The target was an ArsR family transcriptional regulator from Hyphomonadaceae, possibly only one domain of the full protein; proteins of this family are typically DNA-binding repressors. The binder was a nanobody, a single antibody domain of 115 residues that meets its target mainly through three loops, CDR1, CDR2 and CDR3. Residues are numbered sequentially along each chain shown, not by an antibody scheme.

Target sequence: MNDEIASSAFAALGHPNRIRVLRMLVRAGPDGLTVTSLRERLGVPATTFAHHLKALAEAKLVIQDKRGRELYSTANYPLIRDLASFLMVECCVDSACPPQIMETEKNLS

Starting binder sequence: QVQLQESGGGLVQAGGSLRLSCAVSGITDSESPMYWYRQAPGKQRELVAIIMWYGSLYYADSAKGRFTISRDNTKNTVYLQMDNLKPEDTAVYYCNAVDKSIRYWGQGTQVTVSS

Predicted starting complex, target first:
Amino acid sequence: MNDEIASSAFAALGHPNRIRVLRMLVRAGPDGLTVTSLRERLGVPATTFAHHLKALAEAKLVIQDKRGRELYSTANYPLIRDLASFLMVECCVDSACPPQIMETEKNLS
Amino acid sequence: QVQLQESGGGLVQAGGSLRLSCAVSGITDSESPMYWYRQAPGKQRELVAIIMWYGSLYYADSAKGRFTISRDNTKNTVYLQMDNLKPEDTAVYYCNAVDKSIRYWGQGTQVTVSS
Repeated sequence: MNDEIASSAFAALGHPNRIRVLRMLVRAGPDGLTVTSLRERLGVPATTFAHHLKALAEAKLVIQDKRGRELYSTANYPLIRDLASFLMVECCVDSACPPQIMETEKNLS
Repeated sequence: QVQLQESGGGLVQAGGSLRLSCAVSGITDSESPMYWYRQAPGKQRELVAIIMWYGSLYYADSAKGRFTISRDNTKNTVYLQMDNLKPEDTAVYYCNAVDKSIRYWGQGTQVTVSS
């Protein structure tokens, strides 16, 4: 994980609807959700939904898998875990770090 | 088109080893995670291992300490080294890759571990 990979992924999460879509996929687990189910749950116009999904997919946060005639979207769990860890790695290495910050890193792994 | 072809499966005694290979062609995105899955008869397909394009590795609990995923970028090949094999590891093993956000699957290779 480097700054360029992390920056691209976090930029894609810079919108409430993209956060909501990603969280719905994280909750759905490895089977994911159909594009239709995601759009219905988000409740925005179809073109708006398509832009959000495309941005997440281009940032590698969402992976699409064809199952028969349907296209399923799934969260890229390893990338999401690595992004969270990337922010917390080396917490306070240049200064004294409160114990609560160090405990947060353990809970993210 | 993205194409994946697994090889290296076969019959092996419990405690033995196998090395699976996945030859990959047609990937256009250098940021492509690679996966090994397996499916035993009558069971759901399950994740075995992941290698991210930035080098991070992930293993299912059933694989930790026994299996090693690796890649050789010069050969466009992903490997699964399987050691200390058990009858429970009997399954069809699939590699897959993601290219431009779309997941592609290989046809699979059979691994059979006799007791």

The structures here are computed models, and every reported effect on binding is likewise a computed judgement, not a laboratory measurement.

The site on the target had two halves. One was a helical patch of P78, L79, R81 and D82, bordered by I5 and M1. The other was a strand region around I63, Q64 and D65, with A57 and K60 nearby. In the starting model, CDR2 of the binder covered the helical patch: M52 lay against P78 and L79, Y54 reached M1, I5, L79 and D82, and S56 and Y58 each hydrogen-bonded to D82. CDR3 covered the strands, with V98 on I63, S101 on A57, and R103 on I63 and D65. In CDR1, D29 formed a salt bridge with K60.

Trial 1 joined Y54I + S101L. Binder with Y54I + S101L: predicted to be a far weaker hit than the running best, which stayed the starting design. Y54 had combined broad packing with a hydrogen bond to D82, and S101 had hydrogen-bonded to the backbone of A57. The model could not place either new side chain reliably. Isoleucine cannot make the tyrosine's side-chain hydrogen bond, which may have contributed, but the two edits cannot be separated.

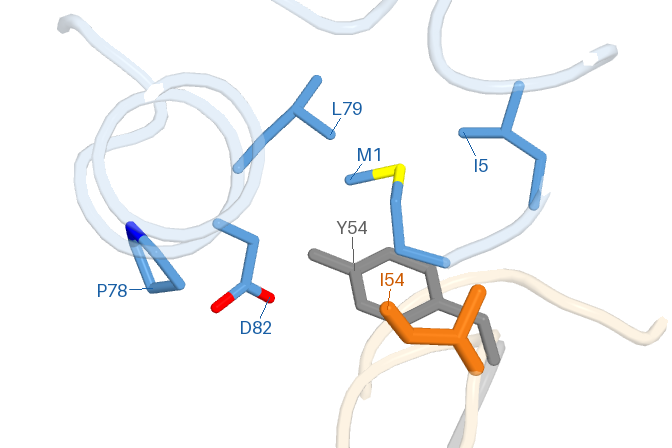
Y54I, with the old side chain in gray, the new one in orange and target residues M1, I5, P78, L79 and D82 in blue. Here and below, any dashes link polar atoms that lie close in one sampled model; the description keeps to bonds found in a majority of the models.

Trial 2 joined D29E + Y54E + S101G. The likely effect, by computation, was that binding got much weaker, so the starting design remained the running best. D29 had paired with K60, and glutamate keeps that charge. At position 54, however, an aromatic ring gave way to an acid facing the target's own acid, D82, and repulsion there is a plausible part of the loss. With no dependable placement for any of the three, the blame stays shared.

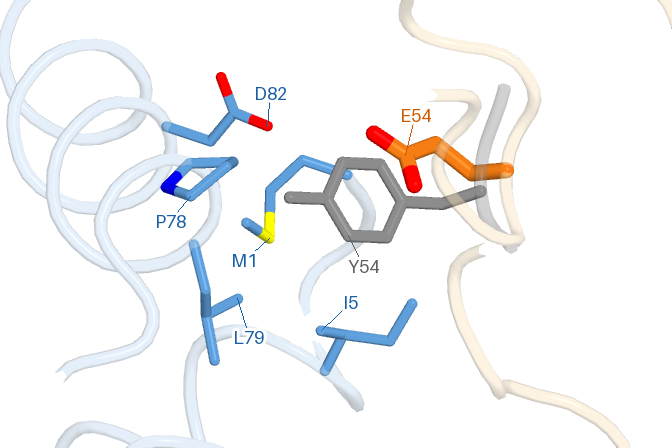
Y54E beside target residues M1, I5, P78, L79 and D82.

Trial 3 tested Y54S alone. Looking at Y54S, the predicted binding verdict was strongly unfavorable, and the starting design was kept. Serine is polar but small. It probably could not replace the tyrosine's broad contact with M1, I5 and L79, although its modelled position was too uncertain to show what remained. Here the loss belonged to position 54 alone.

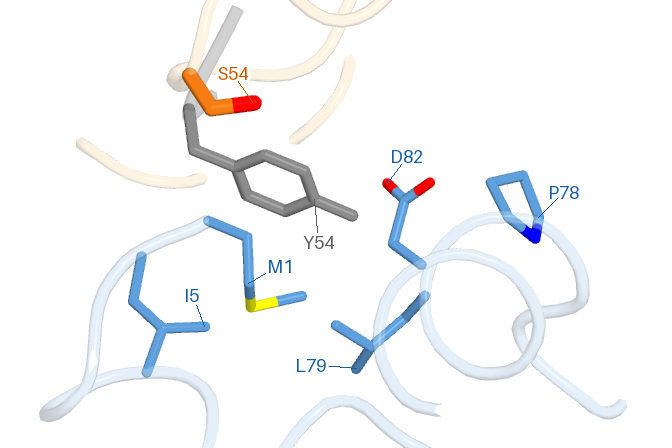
Y54S beside target residues M1, I5, P78, L79 and D82.

In trial 4 a change was made to the binder: P33F + S101A. The predicted outcome for binding was an improvement, and this design became the running best. P33 had made no steady contact; F33 lay against the target's I63 and N76. A101 lost the side-chain hydrogen bond to A57 but kept its packing there and the backbone pairing with Q64. E31 also gained a salt bridge with K60, and W53 gained contact with L79. The added aromatic surface probably helped, though the pair was not tested apart.

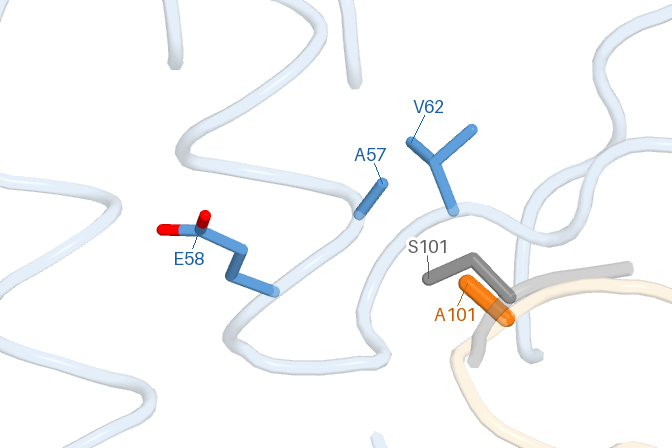
S101A beside target residues A57, E58 and V62.

Trial 5 joined L57T + I102M. Binder with L57T + I102M: a stronger predicted hit than the running best, whose place it took. L57 had only grazed R81, and T57 made no steady contact. M102 kept the packing on Q64 and extended it to L71. That extra nonpolar contact may account for the gain, but the threonine's share is unknown.

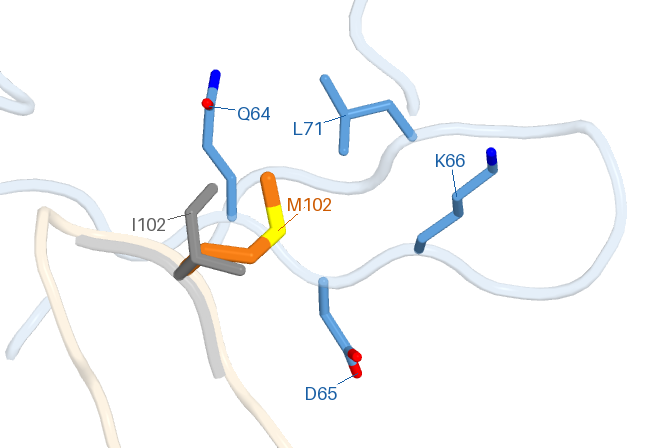
I102M beside target residues Q64, D65, K66 and L71.

Trial 6 tested A101K. The likely effect of A101K, as modelled, was that binding got much weaker, so the trial 5 design stayed the running best. The listed contacts did not change: K101 still lay on A57 and still paired with Q64 through the backbone. They therefore do not explain the loss. One possible reason is the cost of placing a long, charged side chain where a small one had fitted.

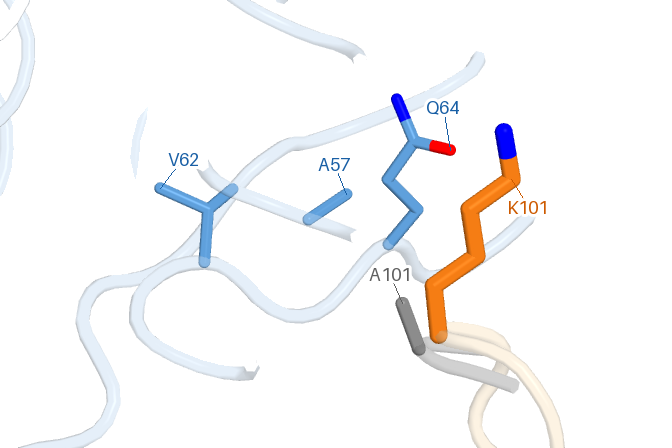
A101K beside target residues A57, V62 and Q64.

Trial 7 joined Y35E + M52E + Y58L. Looking at the three together, the predicted binding verdict was favorable, and they were carried forward as the new running best. E52 gave up M52's contact with L79 but kept P78 and gained a hydrogen bond to N76. L58 lost Y58's hydrogen bond to D82 and packed on Y77 and P78 instead. Y35 had barely reached I63 and N76, and E35 made no steady contact. Elsewhere, S56 and the backbone of T57 gained hydrogen bonds to R81, and R103 gained a salt bridge with D65, while F33 lost N76. The new polar links may have outweighed the losses, but no single edit can take the credit.

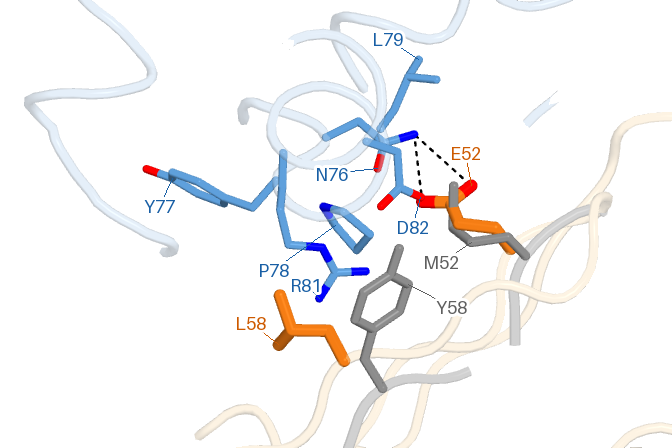
M52E and Y58L beside target residues N76, Y77, P78, L79, R81 and D82.

In trial 8 a change was made to the binder: W53L + S56Y + M102Q. The predicted outcome for binding was a steep decline, and the trial 7 design stayed the running best. W53 had packed on I5, K60 and L79, S56 had hydrogen-bonded to R81 and D82, and M102 had lain on Q64 and L71. None of the replacements settled into a trustworthy position. Losing the large tryptophan surface is one possible cause among three.

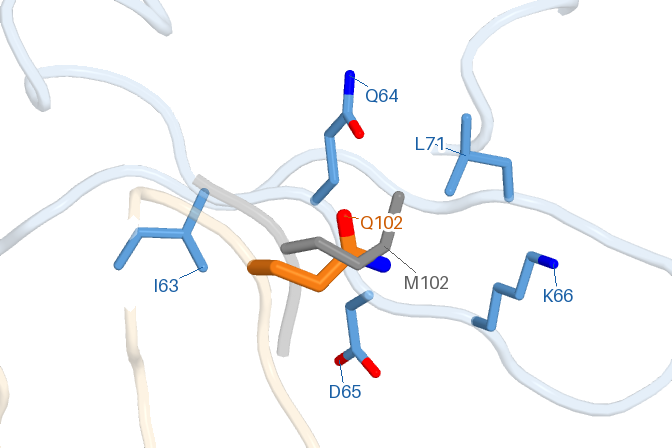
M102Q beside target residues I63, Q64, D65, K66 and L71.

Trial 9 joined S56G + V98I. Binder with S56G + V98I: a far weaker predicted hit than the running best, which did not change. I98 still packed on I63, as V98 had. G56 has no side chain to make S56's hydrogen bonds to R81 and D82, and their absence is the clearest visible difference, though the valine edit may also have mattered.

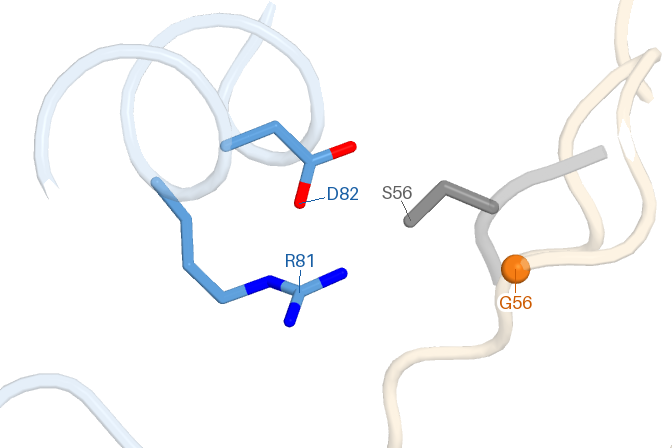
S56G beside target residues R81 and D82.

Trial 10 joined I50G + Y54L + V98P. The likely effect, again computed, was that binding got much weaker, and the trial 7 design was retained. I50 had touched P78, Y54 had held its wide contact and its hydrogen bond to D82, and V98 had packed on I63. All three new residues were left without a clear position. The edits removed nonpolar bulk, a polar aromatic group and a flexible backbone position at once, so the loss cannot be divided among them.

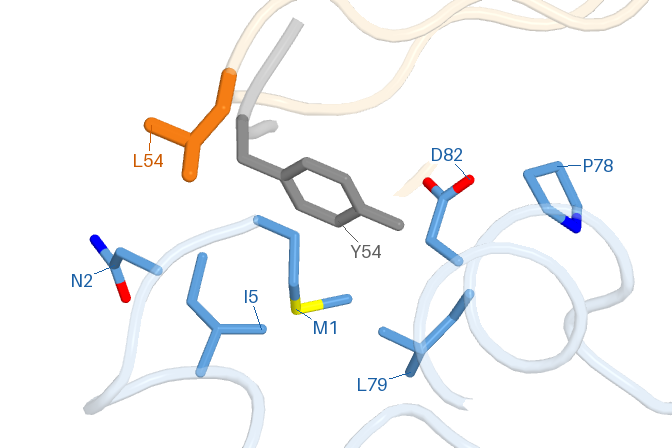
Y54L beside target residues M1, N2, I5, P78, L79 and D82.

Trial 11 tested K100N. Looking at K100N, the predicted binding verdict was strongly unfavorable, and the running best stood. K100 had made no steady contact with the target, and N100 could not be placed confidently. The contacts offer no explanation; an effect on the shape of CDR3 is possible but was not shown.

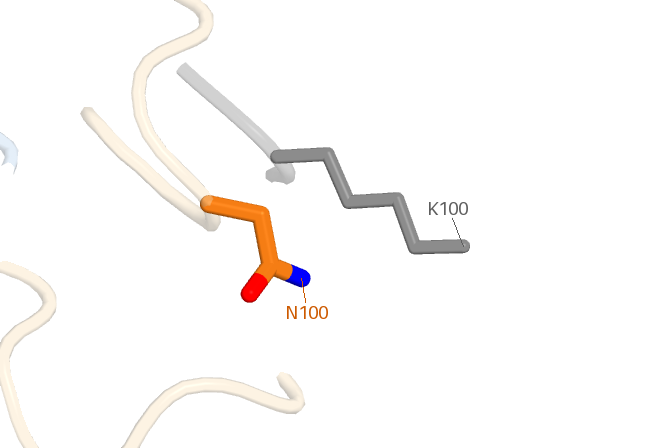
K100N, with no target residue close enough to be drawn.

In trial 12 a change was made to the binder: A101F + R103M. The predicted outcome for binding was a large decline, leaving the trial 7 design in place. A101 had sat on A57. R103 had packed on I63 and D65, formed a salt bridge with D65 and hydrogen-bonded to T74. Methionine carries no charge and so cannot form that salt bridge, a likely contributor, but the bulky F101 was changed alongside it and neither could be placed with confidence.

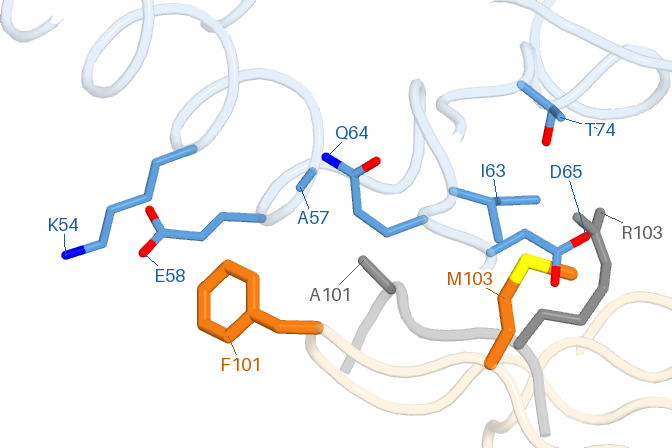
R103M and A101F beside target residues K54, A57, E58, I63, Q64, D65 and T74.

Trial 13 joined F33Y + S56R + T57Y. Binder with F33Y + S56R + T57Y: a far weaker predicted hit than the running best, still the trial 7 design. F33 had packed on I63, S56 had bonded to R81 and D82, and the backbone of T57 had bonded to R81. The new contacts were unresolved. Bringing a positive R56 close to the target's positive R81 may have been unfavorable, but this trial could not isolate it.

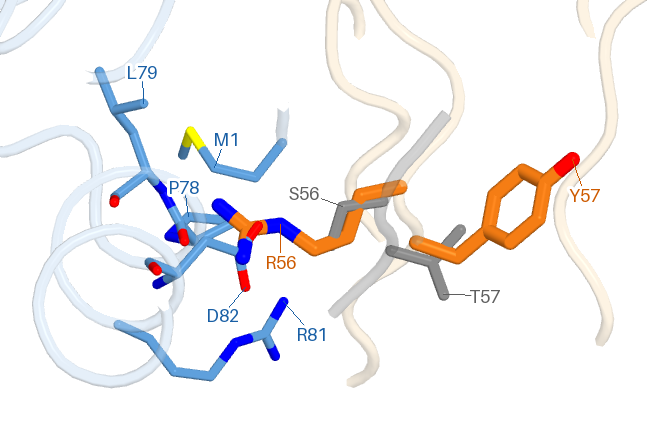
S56R and T57Y beside target residues M1, P78, L79, R81 and D82.

Trial 14 tested M34N. The likely effect of M34N was that predicted binding got stronger, and the design became the running best. Neither M34 nor N34 made a steady contact with the target, and R103 even lost its salt bridge with D65. The contacts therefore do not explain the gain, which may have come from within the binder.

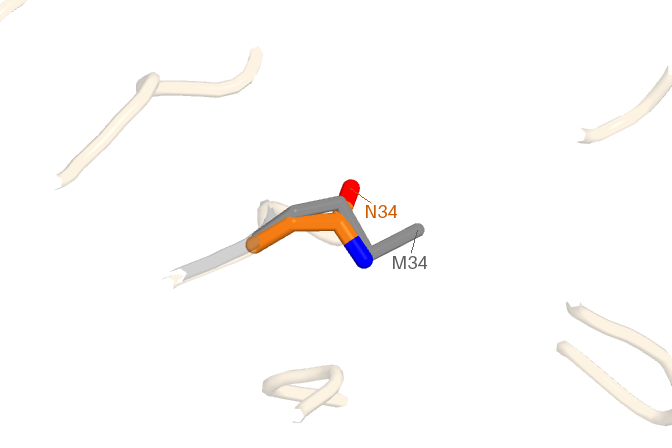
M34N, with no target residue close enough to be drawn.

Trial 15 joined S56R + T57G. Looking at S56R + T57G, the predicted binding verdict was strongly unfavorable, and the trial 14 design was kept. R56 formed a salt bridge with D82, but the hydrogen bonds to R81 from S56 and from the backbone at position 57 disappeared. E52 lost its bond to N76 and came close to D82, a pairing of like charges. R45 also lost a salt bridge with D65, and W53 lost K60. One new ionic contact probably did not repay these losses.

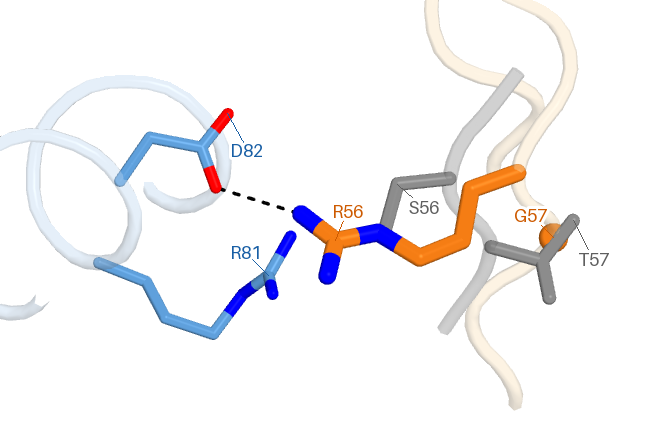
S56R and T57G beside target residues R81 and D82.

In trial 16 a change was made to the binder: S56R alone. The predicted outcome for binding was again a large decline, and the trial 14 design stayed the running best. R56 packed on D82 and formed a salt bridge with it, yet the hydrogen bonds to R81 from S56 and the T57 backbone were gone, as was R45's salt bridge with D65. Attraction to D82 was evidently not enough; the nearby positive charge of R81 is a plausible reason.

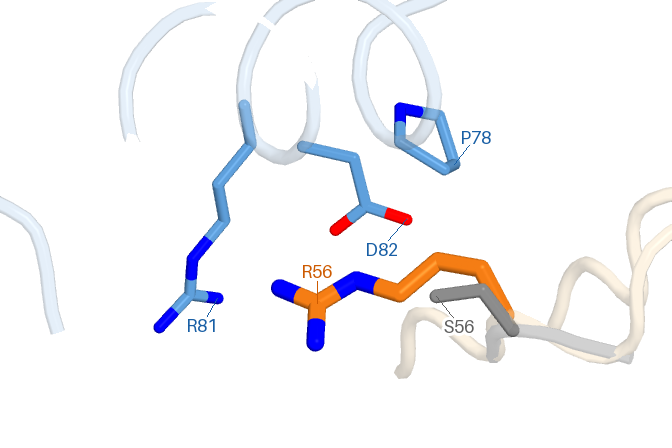
S56R beside target residues P78, R81 and D82.

Trial 17 tested V98L. Binder with V98L: a far weaker predicted hit than the running best, which was unchanged. L98 kept I63 and added K60, and M102 gained D65, but R45 lost its salt bridge with D65. More contact did not mean a better prediction. The larger leucine may have fitted less well than valine.

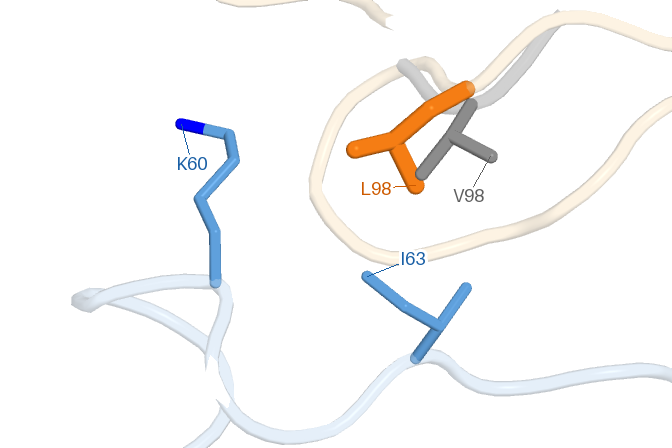
V98L beside target residues K60 and I63.

Trial 18 joined L58Y + M102L. The likely effect was that predicted binding got weaker, by a clear but less drastic margin, and the trial 14 design held its place. Y58 kept P78 but lost Y77; L102 kept Q64 but lost L71. R45 again lost its salt bridge with D65. The reduced nonpolar contact may explain the decline, without showing which edit mattered more.

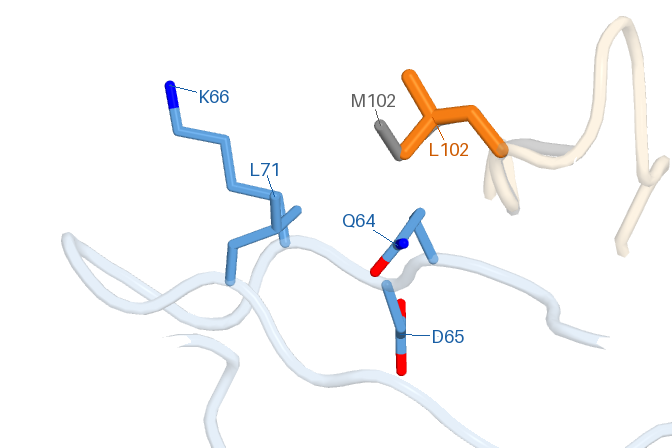
M102L beside target residues Q64, D65, K66 and L71.

The overall best was the design from trial 14, predicted to be far better than the start. It carried P33F, M34N, Y35E, M52E, L57T, Y58L, S101A and I102M.

Final binder sequence: QVQLQESGGGLVQAGGSLRLSCAVSGITDSESFNEWYRQAPGKQRELVAIIEWYGSTLYADSAKGRFTISRDNTKNTVYLQMDNLKPEDTAVYYCNAVDKAMRYWGQGTQVTVSS

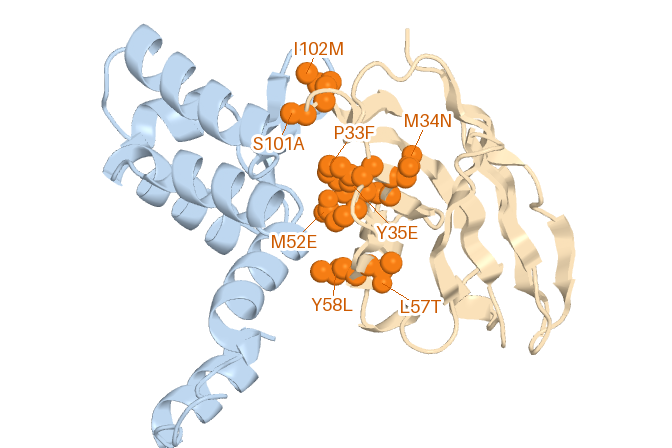
The whole final complex, with the target in pale blue, the binder in pale orange and the side chains that differ from the start as orange spheres.

For this target, the predictions favor a binder that covers both halves of the site. On the helical patch, position 54 wants tyrosine, which joins broad packing to a hydrogen bond with D82; serine alone failed badly, and isoleucine, glutamate and leucine failed in company with other edits. Position 56 wants a small polar serine that can serve both R81 and D82. Arginine there was strongly disfavored even alone, despite its salt bridge with D82, while glycine and tyrosine fell in mixed trials. Glutamate at 52 and leucine at 58 look suitable beside N76, Y77 and P78, though they arrived together.

On the strand side, position 98 wants valine against I63, since leucine alone was much worse. Position 101 seems to want a small alanine near A57, and lysine is to be avoided. Methionine at 102 suits Q64 and L71, and phenylalanine at 33 suits I63, both with the doubt that attends joint edits. R103, with its links to D65 and T74, is probably best kept. Finally, contacts are not the whole account: K100 and N34 touched nothing steadily, yet changing the first was predicted to be costly and introducing the second helpful.